# Mutations in a nanobody directed at a Melainabacteria HPt domain

The site posed a mixed chemical problem: a largely helical surface on which leucine, alanine and isoleucine side chains lay among a glutamine and several charged residues. A binder had to cover nonpolar carbon while accommodating polar groups that are costly to remove from water. The target was an HPt domain-containing protein from unclassified Candidatus Melainabacteria, possibly represented here by a single domain.

Target sequence: MLDENFQEGFEALRGNFALKLQDKLADLISFEKKLEETNYKLEVLQELYQIIHSISGSSGMFGFSEISEAAHKLEEVLKTVIKGNIIIEPKIINQIKMLLSGLKKEMG

Starting nanobody: QVQLVESGGGLVQPGGSLRLSCAASRSIASDSVVGWYRQAPGKERESVASHFSRGIIVYADSVKGRFTISRDNAKNTVYLQMNSLKPEDTAVYYCTTIDIYESDVSWGQGTQVTVSS

Computed backbone of the complex, before any changes:
Amino acid sequence: MLDENFQEGFEALRGNFALKLQDKLADLISFEKKLEETNYKLEVLQELYQIIHSISGSSGMFGFSEISEAAHKLEEVLKTVIKGNIIIEPKIINQIKMLLSGLKKEMG
Amino acid sequence: QVQLVESGGGLVQPGGSLRLSCAASRSIASDSVVGWYRQAPGKERESVASHFSRGIIVYADSVKGRFTISRDNAKNTVYLQMNSLKPEDTAVYYCTTIDIYESDVSWGQGTQVTVSS
């Protein structure tokens, strides 16, 4: 069993991360508009990947496993598209949109 | 898009209380995230309180136990009750809402809170 000081310290850090989730969600929504405006340009997808990678890692660290899992699913799709230099087809765009929607829901 | 108007700010002595209100121009979706931010002169804007859609409420450490966020859906209003106010709470306070399904972020214009002897 972890001692009480460690549990209190960890819960404080979890609380600080949770407080920042509102900022991260607002940033993600703003970035989603950029994706639509640029028609999912590869450079913009690379920027999204960095955002998603950060959310996946930090949420997992603080025990927000549902957020981490949703972010990770999107991260894997983005990684594949970026590494493959794949022409973005409607099917891939729809998959990214669906995964973004799921992630936003978990973050709210 | 929801328009937000804050009110209830003012000048108050240390130890005093204020209740901020944030009136929305229309219904705030139940799955929206609502929150309060503040910005003191010369400082970055910081989150004060967040009320997430699933009922989770989070506060900045500097205000825990003194501030309470709440929402009244029937009145389309979000509140921030501020007790035991300190000079370091002096700032412009902003209300915000995030509508997840509409992908909309809305901010109020802010209300000044000044805590001074």

All structures and all shifts in binding were computed, and none was checked by experiment. Residues were numbered sequentially along each chain, without an antibody numbering scheme. Each nanobody mutant was made from, and compared with, the best design so far, called the template.

1. F52E, in CDR2, was predicted to bind far worse than the starting design. The binder's Phe52 had rested against target Leu21, Gln22 and Gly108, whereas the mutant could not be placed reliably. Replacing the ring with a carboxylate probably removed nonpolar contact and put a charge where it had no partner.

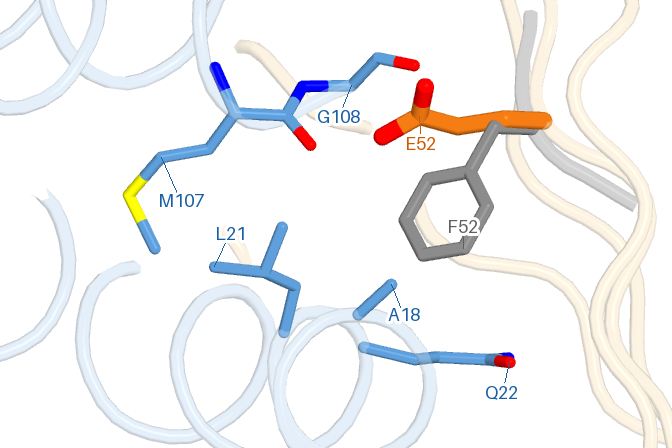
F52E overlaid on the template's pose near target Leu21, Gln22 and Gly108, with the old side chain gray, the new one orange and target residues blue. Here and below, any dashes link polar atoms that lie close in one sampled model; only those that persist from model to model count as bonds in the text.

2. The CDR3 mutations D99F, I100A and S103Y together underperformed severely in silico. In the template, Asp99 grazed target Ile29, Ile100 lay against target Leu25, Lys104 and Gly108, and Ser103 hydrogen-bonded to target Glu32 and Lys104. No dependable complex emerged for the mutant. Shortening Ile100 was a plausible cause, but its effect could not be separated from that of the two added rings.

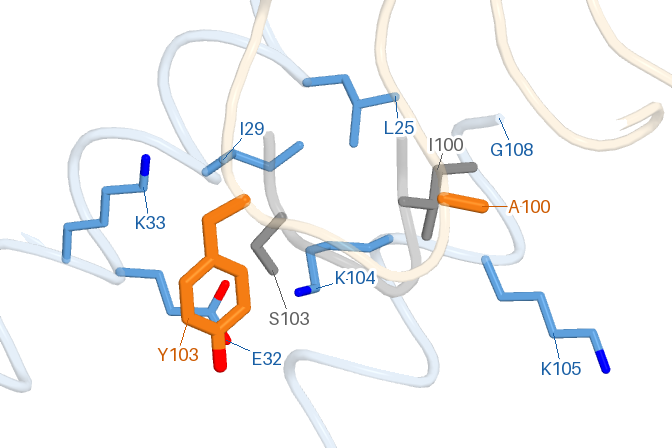
S103Y and I100A overlaid on the template's pose, with target Leu25, Glu32, Lys33 and Lys104.

3. G35T, in CDR1, left predicted binding about the same and was not retained. Threonine turned glycine's marginal contact with target Gln22 into fuller packing. However, binder Ser50 lost its hydrogen bond to that glutamine, Phe52 its contact with target Leu21, and Ser103 its bond to target Glu32. The gain and losses may have cancelled.

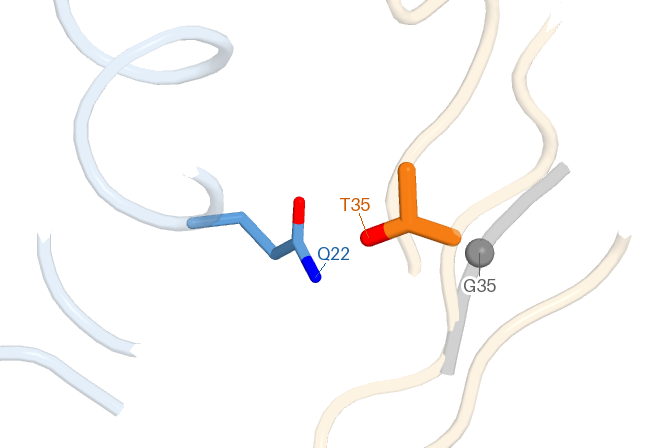
G35T beside target Gln22.

4. A CDR2 mutant carrying F52L, S53E and Y59F was greatly inferior by the score. The template's Phe52 had covered target Leu21, Gln22 and Gly108, its Ser53 had hydrogen-bonded to the Gly108 backbone, and its Tyr59 had brushed target Leu19. The mutant's placement was uncertain. Losing the ring at 52 or adding charge at 53 could have been responsible, although no individual cause was established.

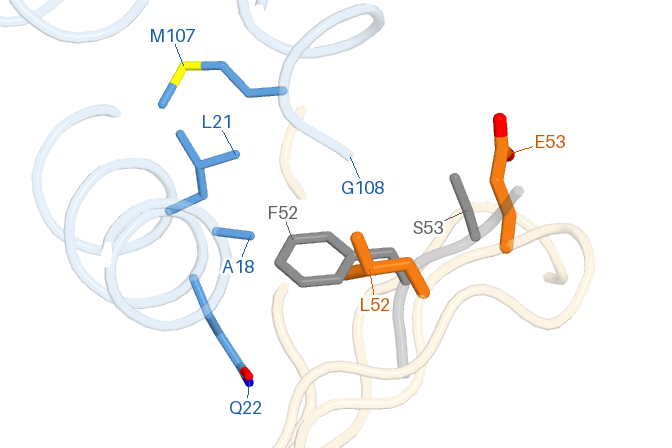
F52L and S53E overlaid on the template's pose, with target Leu21, Gln22 and Gly108.

5. Combining S50T in CDR2 with D99E and Y101K in CDR3 gave much worse predicted binding. Binder Ser50 had hydrogen-bonded to target Gln22, while Asp99 and Tyr101 had only skimmed target Ile29 and Lys105, respectively. The mutant yielded no trustworthy arrangement, so crowding by threonine's methyl group and repulsion between the lysines remained conjectures.

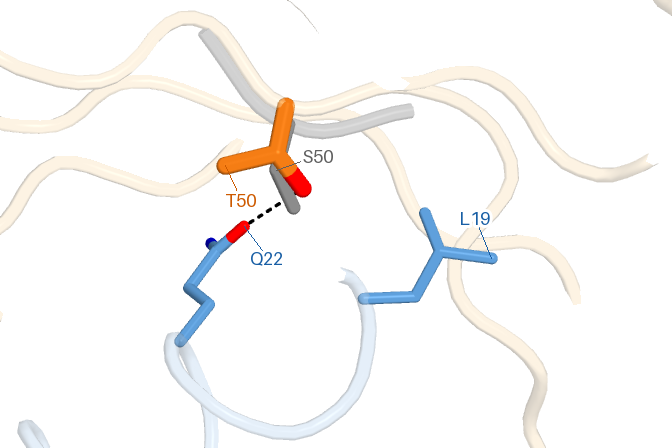
S50T with target Leu19 and Gln22.

6. S103I, in CDR3, was roughly level with the template by the score and was not adopted. Serine had hydrogen-bonded to target Glu32 and Lys104. The mutant was modelled in a different pose, with isoleucine against target Phe17, Lys20, Leu21 and Lys24 and its backbone bonded to target Ser54. The tie therefore did not show that isoleucine suited the original site.

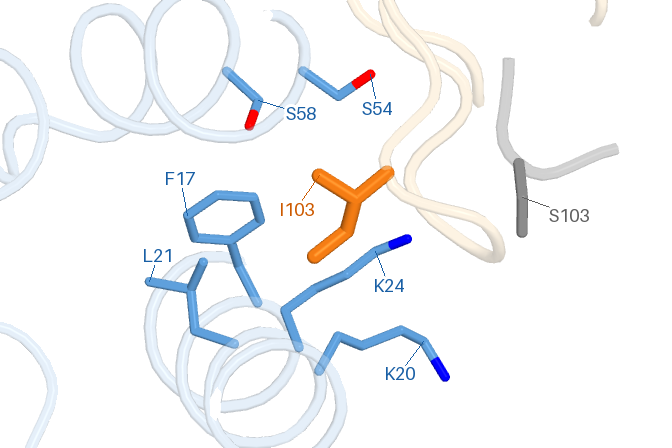
S103I, with the old binder overlaid on the new pose, near target Phe17, Lys20, Leu21, Lys24 and Ser54.

7. With F52W, the nanobody performed about as well as before in silico, and phenylalanine was kept. Tryptophan preserved the contacts with target Leu21 and Gly108, gave up Gln22 and reached Ala18 and Phe64. Taken with the earlier mutants at this position, this suggested that an aromatic ring suited the patch but that extra size added little.

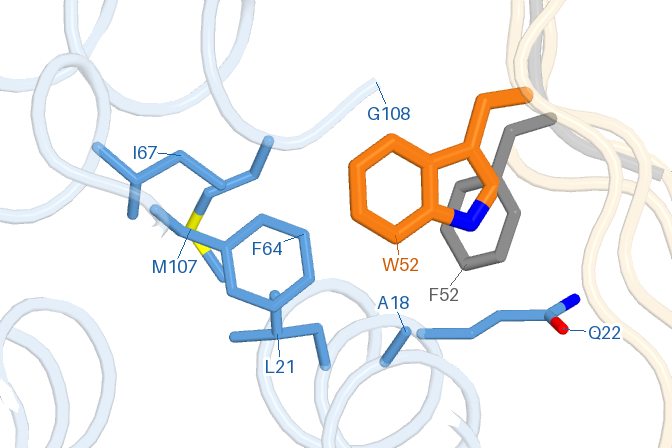
F52W among target Ala18, Leu21, Gln22, Phe64 and Gly108.

8. G35Y underperformed by a wide margin in silico. Glycine had only just reached target Gln22, and with tyrosine no convincing complex was found. Since threonine had been tolerated, the space beside the glutamine probably admitted a small side chain but not a bulky ring.

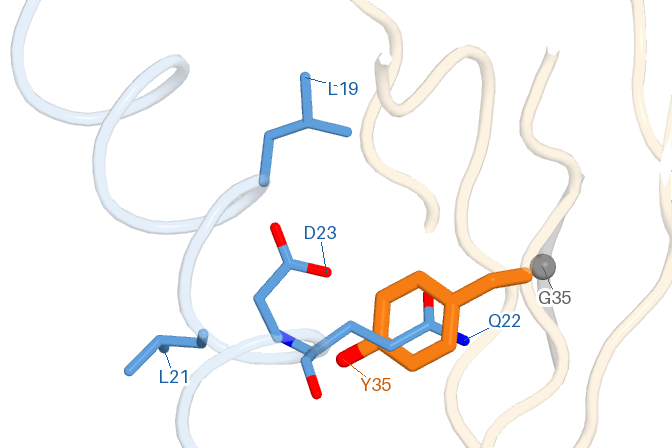
G35Y overlaid on the template's pose, with target Leu19, Leu21, Gln22 and Asp23.

9. The CDR3 mutant V105A was predicted to bind far worse. Binder Val105 had sat against target Ala26 and Ile29, and the alanine mutant had no well-defined placement. Such a large effect from removing two methyl groups suggested that this nonpolar contact helped anchor CDR3.

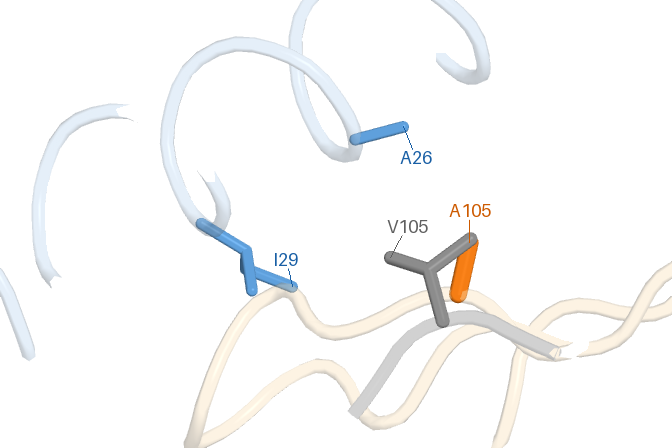
V105A overlaid on the template's pose, with target Ala26 and Ile29.

10. D31L, in CDR1, outperformed the starting design in silico and became the template. Neither aspartate nor leucine contacted the target consistently. Elsewhere, binder Ile100 gained contact with target Lys105, while Val33 lost its packing against target Gly108 and Ser53 its hydrogen bonds to that residue. These contacts did not explain the improvement.

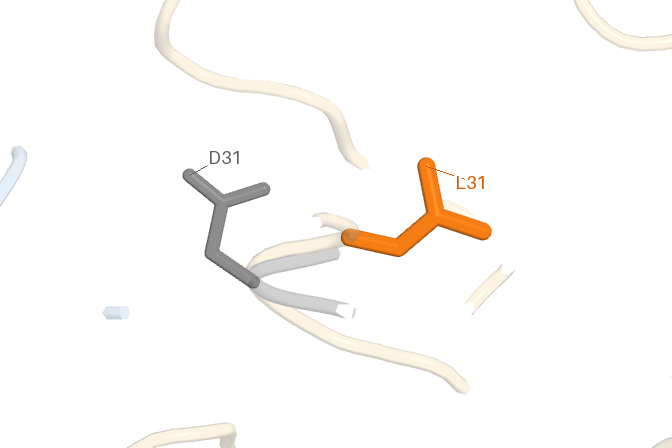
D31L, with no target residue close enough to be drawn.

11. R54Y, in CDR2, was far inferior to the new template by the score. Arginine had formed a salt bridge with target Glu106 and lain against Glu106 and Gly108. Tyrosine made only glancing contact with target Lys105 and Gly108. New hydrogen bonds from binder Ser53 to target Gly108 and from the Ser103 backbone to target Lys33 apparently could not replace the lost charge pairing and packing.

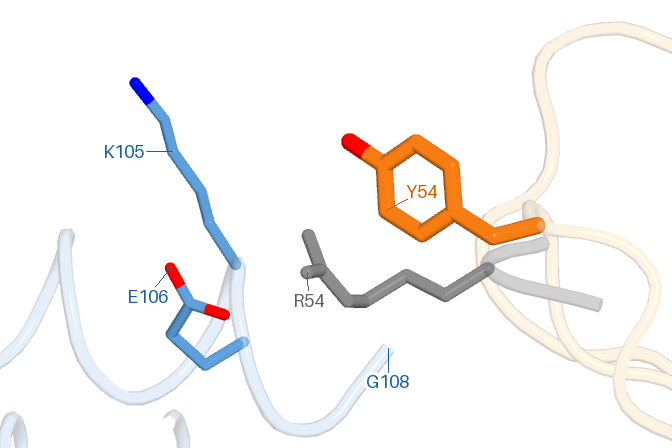
R54Y with target Lys105, Glu106 and Gly108.

12. The CDR2 mutant I56M was predicted to bind better, and the mutation was carried forward alongside D31L. Isoleucine had made no persistent target contact, whereas methionine settled against target Phe64. Its longer, unbranched side chain probably reached a ring that isoleucine could not, and sulfur generally interacts favorably with aromatic groups.

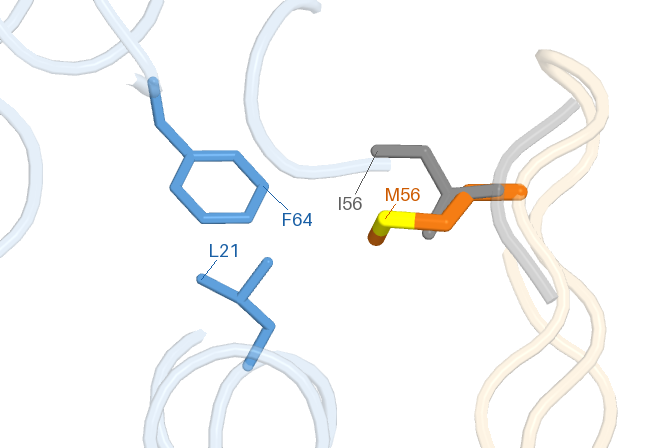
I56M with target Leu21 and Phe64.

13. Introducing R54F in CDR2 with I98F and Y101F in CDR3 made the nanobody underperform heavily in silico. In the template, Arg54 formed salt bridges with target Glu66 and Glu106, Ile98 fitted against target Gln22, Leu25 and Ala26, and Tyr101 met target Lys105. The mutant could not be positioned with confidence. Harm from losing arginine would agree with R54Y, although the CDR3 mutations may also have contributed.

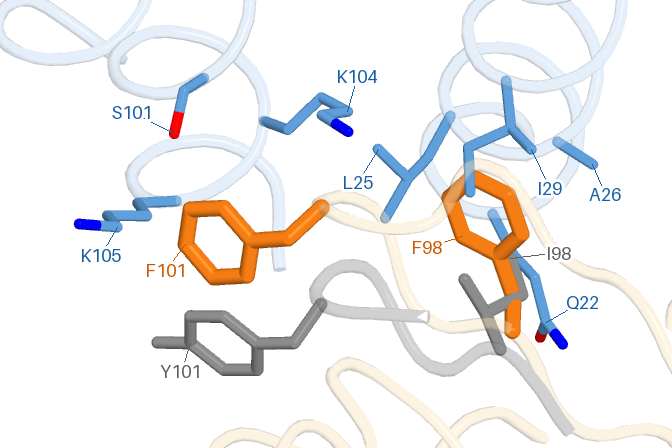
I98F and Y101F overlaid on the template's pose, with target Gln22, Leu25, Ala26 and Lys105.

14. V33L, in CDR1, was inferior by the score. Both valine and leucine contacted target Gln22, but in the mutant binder Phe52 lost its packing against Gln22 and Arg54 its packing against target Gly108. The longer side chain may have nudged CDR2 out of position.

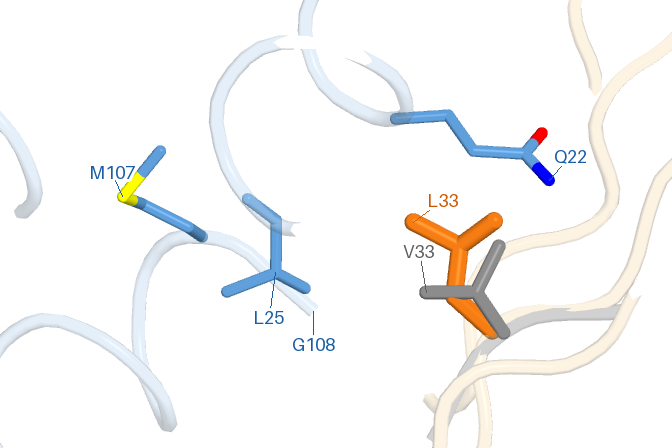
V33L with target Gln22, Leu25, Met107 and Gly108.

15. S32T and V34F in CDR1, together with E102R in CDR3, proved superior by the score, and all three entered the template. Their direct contacts changed little. Binder position 32 grazed target Gly108 and now Leu25 as well, position 34 still skimmed target Gln22, and position 102 remained without a stable partner. Elsewhere, the backbones of binder Ser53 and Arg54 gained hydrogen bonds to the backbone of target Gly108. Binder Tyr37 lost its packing against target Gln22, and Ile100 and Ser103 lost hydrogen bonds to target Lys104 and Glu32, respectively. A better seating of CDR2 may have produced the gain, but no single mutation could be credited.

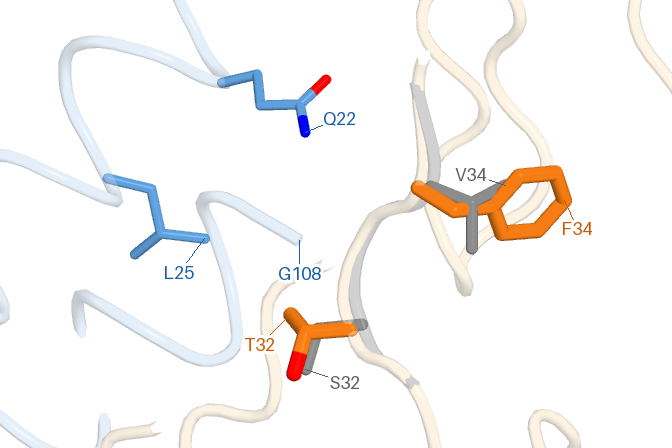
S32T and V34F with target Gln22, Leu25 and Gly108.

16. R54L was predicted to bind much worse and was discarded. Arginine had paired with target Glu66 and Glu106, lain against Glu106 and Gly108, and made a backbone hydrogen bond to Gly108. Leucine kept only a faint contact with Gly108. Binder Val33 and Ile100 gained contact with that glycine and Ser103 regained its bond to target Glu32, while Tyr101 lost its packing against target Lys105. As with tyrosine, a neutral side chain seemed unable to replace arginine at this acidic patch.

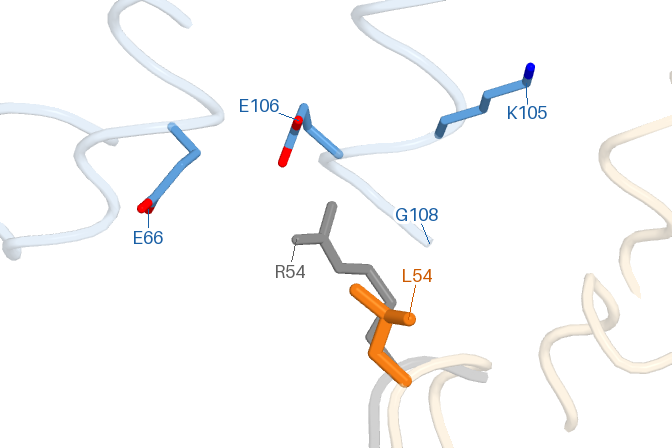
R54L with target Glu66, Lys105, Glu106 and Gly108.

The best design was mutant 15, which carried D31L, S32T, V34F, I56M and E102R. It was predicted to bind far better than the starting nanobody, and its interface was modelled with confidence.

Final sequence: QVQLVESGGGLVQPGGSLRLSCAASRSIASLTVFGWYRQAPGKERESVASHFSRGMIVYADSVKGRFTISRDNAKNTVYLQMNSLKPEDTAVYYCTTIDIYRSDVSWGQGTQVTVSS

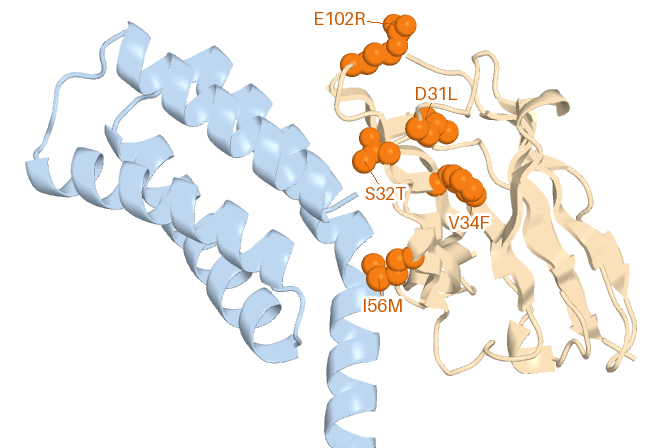
The final complex, with the target pale blue, the binder pale orange and side chains that differ from the start shown as orange spheres.

Overall, the predictions favored nonpolar side chains along the target helix from Ala18 to Ile29. Binder Phe52, Val58, Ile98, Ile100 and Val105 covered this stretch, with tryptophan an equivalent choice at 52, and the flexible Met56 extended the coverage to target Phe64 while also touching Ala18. Polar groups had specific partners: binder Ser50 for target Gln22, Tyr37 for target Asp23, and the backbone at 53 and 54 for target Gly108. At binder position 54, the long, positively charged arginine was preferred opposite target Glu66 and Glu106. Leu31 and the combination of Thr32, Phe34 and Arg102 were also favored in the binder, despite little direct contact. The predictions argued against a neutral replacement for Arg54, an acidic residue at 52, trimming Val105 to alanine, and adding too much bulk near target Gln22, whether as tyrosine at binder position 35 or leucine at 33.